User: The target is the bacterial flagellar protein FliS: MQNTATYRTNKLNTYLANEILNSSPEKLLIKVFDYAIVSSQKHDIVKTNEAIQQLINALRFDNEEMSAISTGLLRLYQFCQDQMRKRNYDVVKEILVQLRETWINVFRQVNSNGL
The starting nanobody is: EVQLLESGGGLVQAGDSLRLSCAASGRTKSTLGMGWFRQAPGKEREFVAAISLVDDITYYADSVKGRFTISRDNAKNTVYLQMNSLKPEDTAIYYCAANGVRGFLFGLNLDNADYWGQGTQVTVSS

Here is the predicted structure of the unmutated complex.
């Protein structure tokens, strides 16, 4: 493989840009993250896990590159649902916040670069 | 902020075993992957082993498969590297490394490790 770190960073940015370009408004996705984060802060297992399920249902497996990222995200989302059921709310909030920030950063790059 | 502290290094003879420990402290709930790298004199730092703290999936460099085992203890925020059948070529400084969400999605590597320990020396004599 070429520079693995650069390659993986580009793959994630490409995955997120495709989500923006292929009809899911980034505003809607960010709202789902915000709802899940707030619900996790309230210790609401049902609402948090339903919101995470919407994130799972939005995963795309269109090609092998997207499937690799989506598989990692699926593992992480299912881990979050499990942690909520075990009442480990803070780890779920932390993960969701970091994912949301990743989305925001990609969105800013896409808009700034005219992709 | 995560601090990583390695221990367990030392001088051993070829064929011996050694167990390295890496204790994580600070904001450890955001740490999703931990592992070990090593750097021999005059060589580049290289991957040894990693464990996903999400699902306990483990990864090994080909040079250590079957001899080294990575494991963890959630109660102590500690990751272990059991090194069996040590060889002189295993002589190196061993570094603990960790990452958050991004590293989990892409695996632990030199470019996505967010936190590093100071290292512990392992010396294997003939």
């Amino acid at each position: 493989m070429q520079n693995t770190a650069t390659y993986r960073t580009n793959k994630l940015n490409t995955y997120l840009a495709n989500e923006i370009l292929n009809s899911s408004p980034e505003k809607l996705l960010i709202k789902v993250f915000d709802y899940a984060i707030v619900s996790s802060q309230k210790h609401d297992i049902v609402k948090t896990n339903e919101a995470i399920q919407q994130l799972i249902n939005a995963l795309r497996f269109d090609n092998e590159e997207m499937s690799a990222i989506s598989t990692g995200l699926l593992r992480l989302y299912q881990f979050c649902q499990d942690q909520m059921r075990k009442r480990n709310y803070d780890v779920v909030k932390e993960i969701l916040v970091q994912l949301r920030e990743t989305w925001i950063n990609v969105f800013r790059q896409v808009n700034s670069n005219g992709l | 902020e995560v601090q990583l502290l390695e221990s367990g290094g030392g001088l051993v003879q070829a064929g011996d075993s050694l167990r390295l420990s890496c204790a994580a402290s600070g904001r450890t709930k955001s740490t999703l992957g931990m592992g070990w790298f090593r750097q021999a004199p005059g060589k580049e730092r290289e991957f040894v082993a990693a464990i996903s703290l999400v699902d306990d999936i483990t990864y090994y460099a080909d040079s250590v498969k079957g001899r080294f085992t990575i494991s963890r203890d959630n109660a102590k925020n500690t990751v272990y590297l059991q090194m069996n059948s040590l060889k002189p070529e295993d002589t190196a400084i061993y570094y603990c490394a960790a990452n958050g969400v991004r590293g989990f999605l892409f695996g632990l590597n030199l470019d996505n490790a967010d936190y590093w320990g100071q290292g512990t020396q392992v010396t294997v004599s003939s």
Where do they meet?

Model: On a helical surface of FliS, where Ile69, Leu73, Leu76, Phe79, Ile95 and Leu99 offer hydrophobic contact beside polar Arg75, Glu94 and Gln98. All structures and binding effects here are predictions, not measurements. Numbering runs sequentially along each chain, without an antibody scheme. Mutations are in the nanobody and are judged against the reference, the best design so far.

User: Does p.Ser30Ala + p.Phe104Ser + p.Phe106Leu raise predicted binding?

Model: It doesn't; it lowers it, and the pose becomes uncertain. In the reference, Ser30 meets the target's Glu94, while CDR3's Phe104 covers the target's Gly72, Arg75 and Leu76, and Phe106 its Arg8, Leu12 and Ile69. Losing both rings plausibly costs hydrophobic packing.

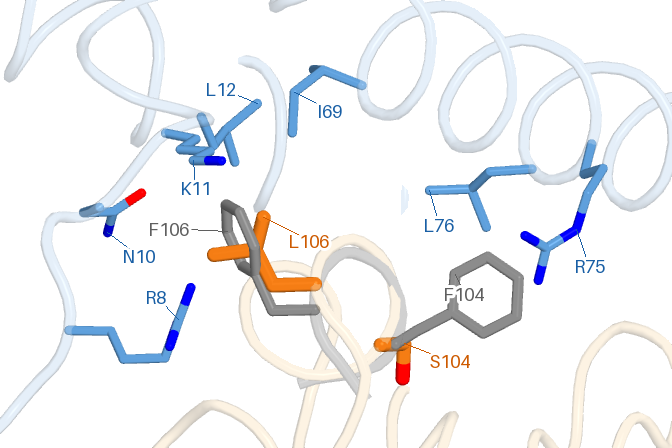
p.Phe104Ser and p.Phe106Leu near the target's Leu12, Ile69, Arg75 and Leu76, with old side chains gray, new ones orange and target residues blue. Each close-up shows one of several predicted models, with close polar atoms joined by dashes; the text follows the consensus of the predictions, so the two can differ.

User: Which way does p.Arg27Lys + p.Ser30Val + p.Leu108Phe shift predicted affinity?

Model: Upward, making this mutant the reference. In CDR1, Lys27 gives up arginine's salt bridge to the target's Glu94, but Val30 keeps serine's contact there and adds the target's Ile95. Position 108 makes no lasting contact either way. Valine's greasier surface may explain the gain, though it is not tested alone.

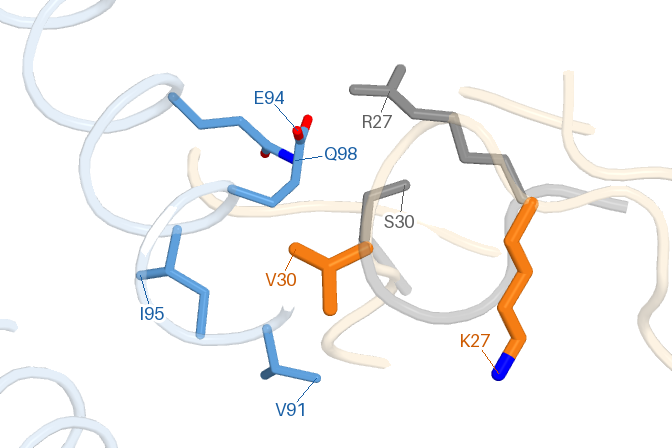
p.Ser30Val and p.Arg27Lys with the target's Val91, Glu94, Ile95 and Gln98.

User: Is the nanobody a worse binder after p.Arg102Gln?

Model: No, it is predicted to bind better and becomes the reference. This CDR3 arginine only grazes the target's Thr102; glutamine grazes both that residue and the target's Asn105. A shorter, neutral side chain may suit this polar edge, but such light contacts explain little.

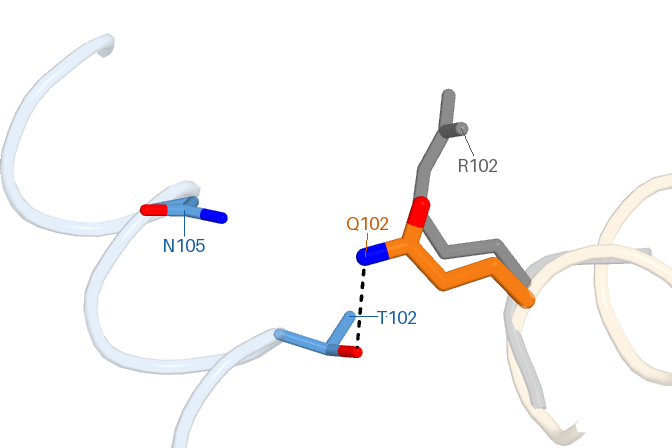
p.Arg102Gln beside the target's Thr102 and Asn105.

User: Is p.Lys29Val + p.Thr31Ile + p.Asn99Gln an improvement?

Model: No, a large predicted regression. None of these positions holds the target before or after, so the effect looks indirect. Leu32 loses the target's Ile95, and Val101 loses the target's Leu76 and a backbone hydrogen bond to its Gln98. Leu105 and Phe106 gain contacts near the target's N-terminus, apparently without compensating.

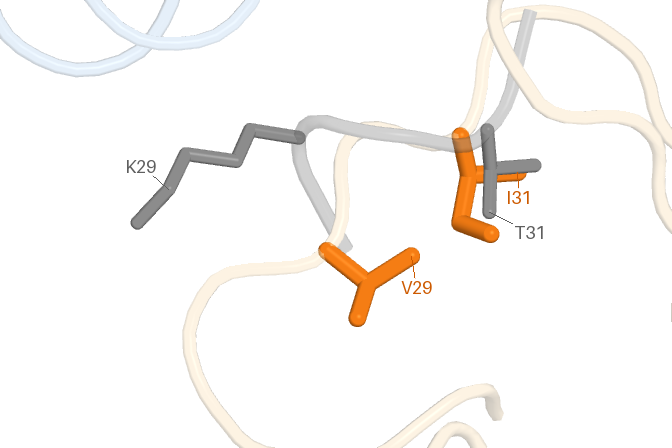
p.Lys29Val and p.Thr31Ile, with the old binder laid onto the new pose and no target residue close enough to draw.

User: Does p.Lys29Arg + p.Ser52Ile + p.Val101Ile strengthen binding?

Model: It doesn't; predicted binding falls sharply, with no reliable placement. Lys29 has no stable partner, and CDR2's Ser52 just brushes the target's Arg75. CDR3's Val101, however, nestles among the target's Leu76, Ile95, Gln98 and Leu99, where an extra carbon might not fit.

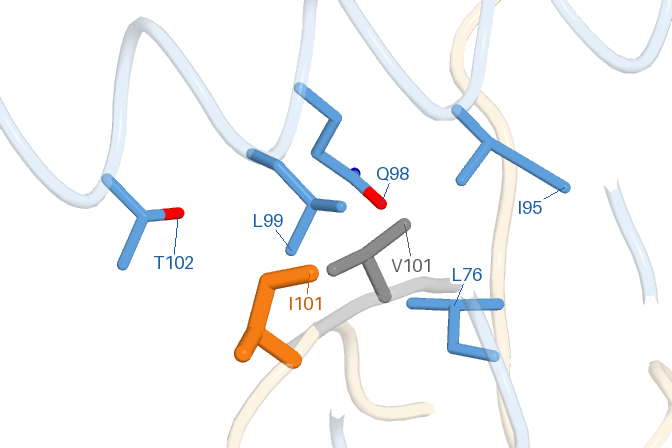
p.Val101Ile among the target's Leu76, Ile95, Gln98 and Leu99.

User: Where does p.Leu32Val + p.Tyr59Ile + p.Val101Ser send affinity?

Model: Far downward in the prediction, and the pose is unresolved. Valine shortens CDR1's Leu32, which reaches the target's Leu76 and Ile95, and isoleucine replaces a CDR2 tyrosine skimming the target's Arg75. Ser101 offers a hydroxyl to a largely hydrophobic patch, probably a poor match.

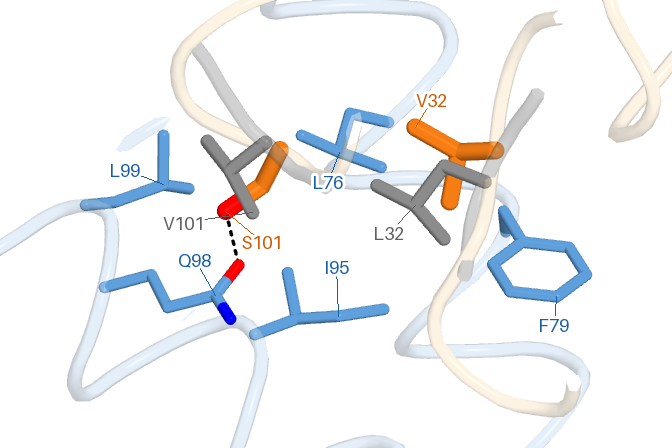
p.Val101Ser and p.Leu32Val near the target's Leu76, Phe79, Ile95 and Leu99.

User: Does p.Leu32Phe + p.Ser52Ala + p.Asp55Asn make a worse binder?

Model: Yes, much worse by prediction, with no dependable pose. Asn55 lacks the charge behind Asp55's salt bridge to the target's Arg75, and Ala52 drops a hydroxyl nearby. Phe32 might also crowd the target's Leu76 and Ile95. These effects cannot be separated.

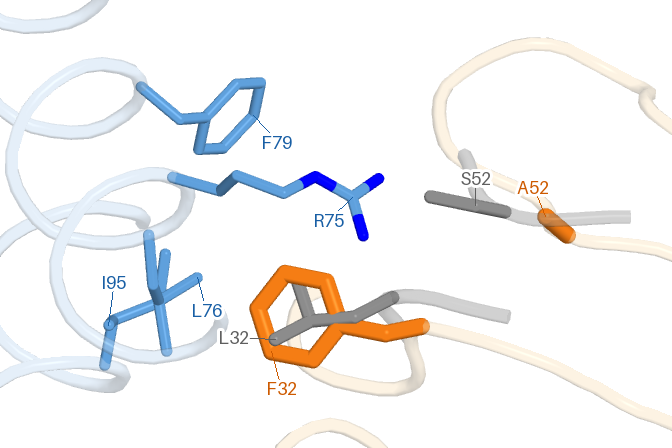
p.Leu32Phe and p.Ser52Ala with the target's Arg75, Leu76, Phe79 and Ile95.

User: Does p.Thr31Ile alone improve binding?

Model: No, it is a predicted regression. Neither side chain engages the target, and Leu105 gains the target's Leu99. Yet Leu32 and Val101 lose the same contacts as in the earlier mutant containing Ile31, including the hydrogen bond. Thr31 may therefore help position the loops.

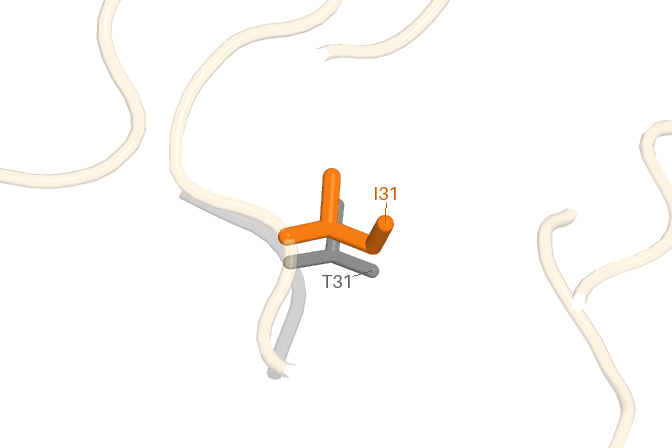
p.Thr31Ile, with no target residue near enough to draw.

User: Does p.Tyr59Asp + p.Gly100Arg + p.Phe104Met raise binding?

Model: It doesn't; modelled binding drops steeply. Arg100 presses against the target's Gln98, which glycine only skims, but Asp59 loses tyrosine's light touch on the target's Arg75. Met104 keeps Arg75 while losing the target's Gly72 and Leu76, and Leu105 also leaves Gly72. A flat ring probably covers that exposed helix backbone better than flexible methionine.

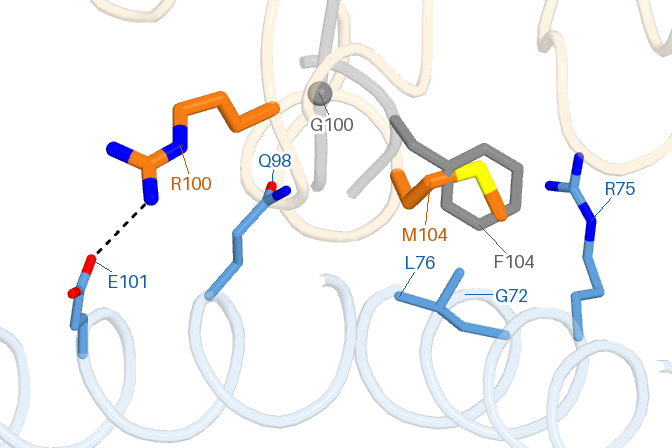
p.Phe104Met and p.Gly100Arg with the target's Gly72, Arg75, Leu76 and Gln98.

User: Which direction does affinity take with p.Ser52Glu + p.Tyr59Trp + p.Gln102His?

Model: Downward, by a large predicted margin. Positions 52 and 59 stop brushing the target's Arg75, so the new acid finds no salt bridge, and His102 leaves the target's Thr102 and Asn105. Such faint contacts hardly explain the size of the drop.

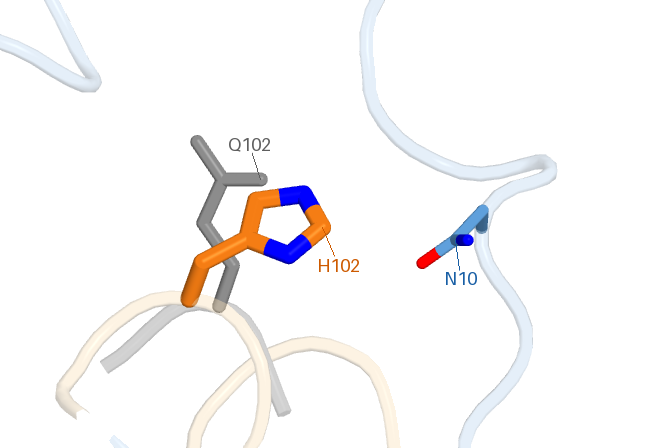
p.Gln102His and the target's Asn10, with the old binder laid onto the new pose.

User: Is p.Lys29Trp + p.Asp55Trp + p.Val101Asn worse than the reference?

Model: Yes, predicted binding is far weaker and the placement is unclear. Lys29 has no steady contact to lose, but Trp55 cannot form a salt bridge with the target's Arg75, and Asn101 brings a polar amide to where valine meets the target's Ile95 and Leu99. Either could be costly.

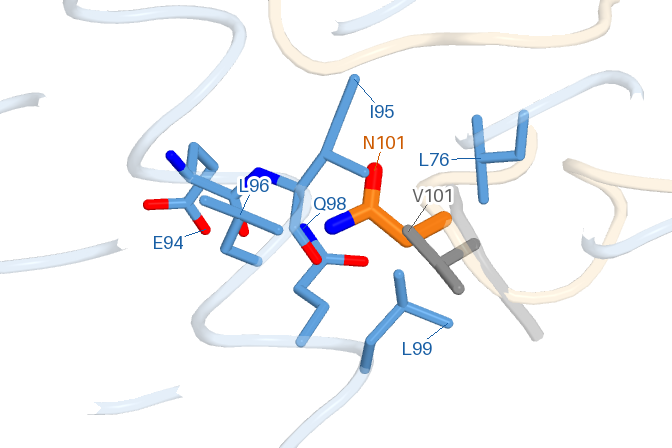
p.Val101Asn near the target's Leu76, Ile95, Gln98 and Leu99, with the mutant laid onto the reference pose.

User: Does p.Val30Gly + p.Asp55Glu + p.Gln102Val represent an improvement?

Model: No, a major predicted regression, with a shifted pose. Gly30 trades packing against the target's Glu94 for a backbone hydrogen bond to its Gln98, and position 102 moves from the target's Thr102 to its Arg8. Phe104 loses the target's Arg75, and Phe106 its Ile69. Glu55 retains the salt bridge, which apparently cannot hold the pose alone.

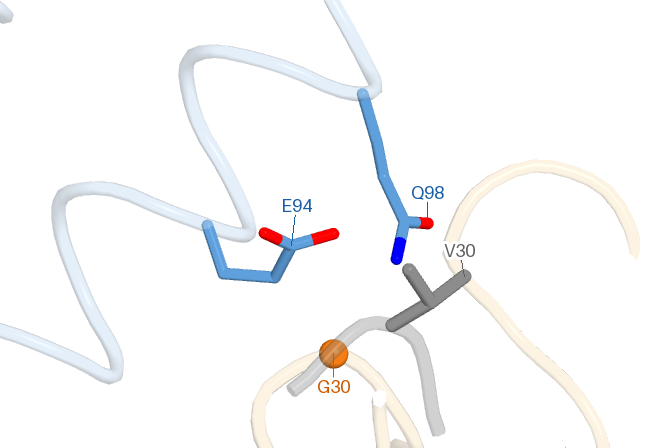
p.Val30Gly with the target's Glu94 and Gln98, the old binder laid onto the new pose.

User: Does p.Lys29Arg + p.Leu53Phe + p.Val101Ile increase binding?

Model: It doesn't; computed binding is much lower. Arg29 gains the target's Gln98, while Phe53, like leucine, only grazes its Phe79. Ile101 keeps the target's Ile95, Gln98 and Leu99 but loses Leu76 and the hydrogen bond, and Leu32 leaves Ile95. Crowding is again plausible, although both Ile101 mutants also carry Arg29.

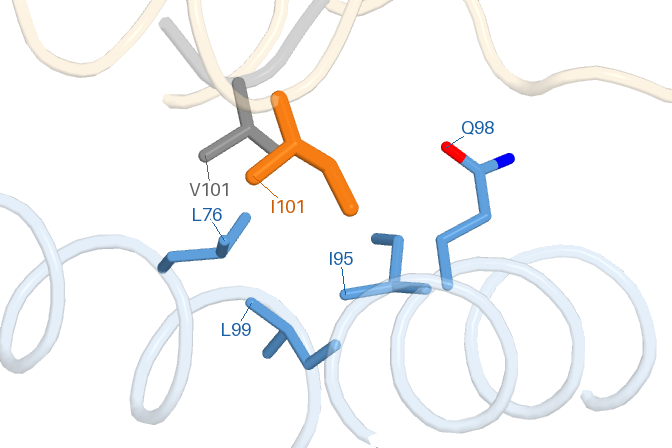
p.Val101Ile with the target's Leu76, Ile95, Gln98 and Leu99, the old binder laid onto the new pose.

User: How does p.Leu32Pro + p.Asn99Gln + p.Phe104Tyr shift affinity?

Model: Upward in the prediction, so this becomes the reference. Pro32 keeps the target's Leu76 but not Ile95, and Val101 loses Leu76. Tyr104 still covers the target's Gly72 and Leu76 but releases its Arg75, which now meets Val54 and hydrogen-bonds to Tyr59. Position 99 stays out of contact. The new contacts or a stiffer CDR1 could be responsible.

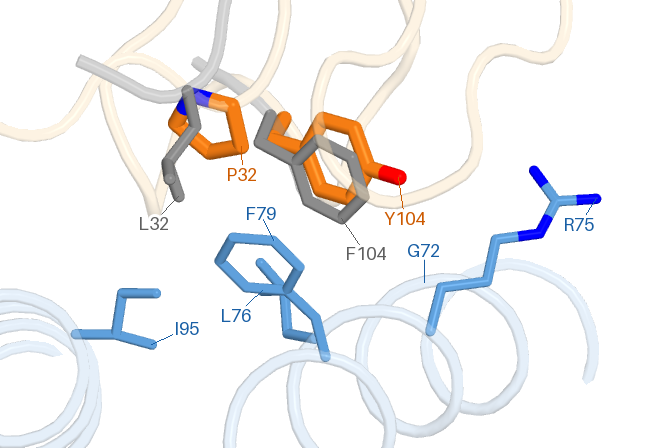
p.Phe104Tyr and p.Leu32Pro with the target's Gly72, Arg75, Leu76 and Phe79.

User: Does p.Ile57Tyr + p.Gln102Ile + p.Leu105Tyr leave a worse binder?

Model: Yes, a far worse one by prediction, lacking a trustworthy pose. In the reference, Ile57 skims the target's Arg75, Gln102 rests against its Thr102, and Leu105 fits against its Gly72 and Leu73. Tyr105 may be too bulky, and Ile102 removes a favorable amide.

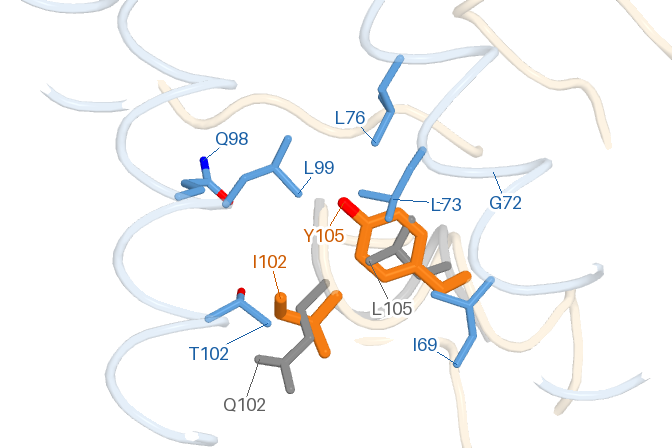
p.Leu105Tyr and p.Gln102Ile near the target's Gly72, Leu73 and Thr102, with the mutant laid onto the reference pose.

User: Which design is best overall?

Model: The one carrying p.Arg27Lys + p.Ser30Val + p.Leu32Pro + p.Asn99Gln + p.Arg102Gln + p.Phe104Tyr + p.Leu108Phe. It is predicted to bind far better than the start, with moderate confidence in its interface.
Its sequence is: EVQLLESGGGLVQAGDSLRLSCAASGKTKVTPGMGWFRQAPGKEREFVAAISLVDDITYYADSVKGRFTISRDNAKNTVYLQMNSLKPEDTAIYYCAAQGVQGYLFGFNLDNADYWGQGTQVTVSS

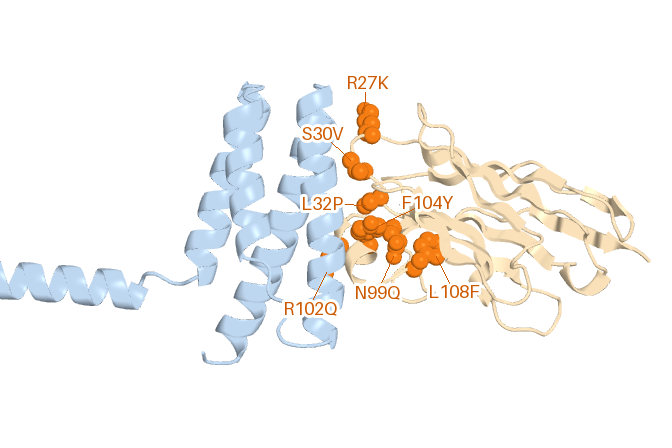
The final complex, with the target pale blue, the binder pale orange and side chains that differ from the start as orange spheres.

User: What does this target want from a binder?

Model: The predictions favor compact hydrophobic side chains along its helices: Val30 against the target's Val91, Glu94 and Ile95, Pro32 against its Leu76, and Val101 against its Ile95 and Leu99, with a backbone hydrogen bond to its Gln98. They favor an aromatic ring at 104 over the target's Gly72 and Leu76, with Leu105 at its Leu73 and Phe106 at its Ile69. The target's Arg75 suits acidic Asp55, hydrogen-bonding Tyr59 and nonpolar Val54, while its Thr102 suits neutral Gln102.

They argue against isoleucine at 31 and, less firmly because those mutations come in groups, against polar or larger residues at 101, losing the ring at 104, removing the charge at 55 and adding bulk at 105.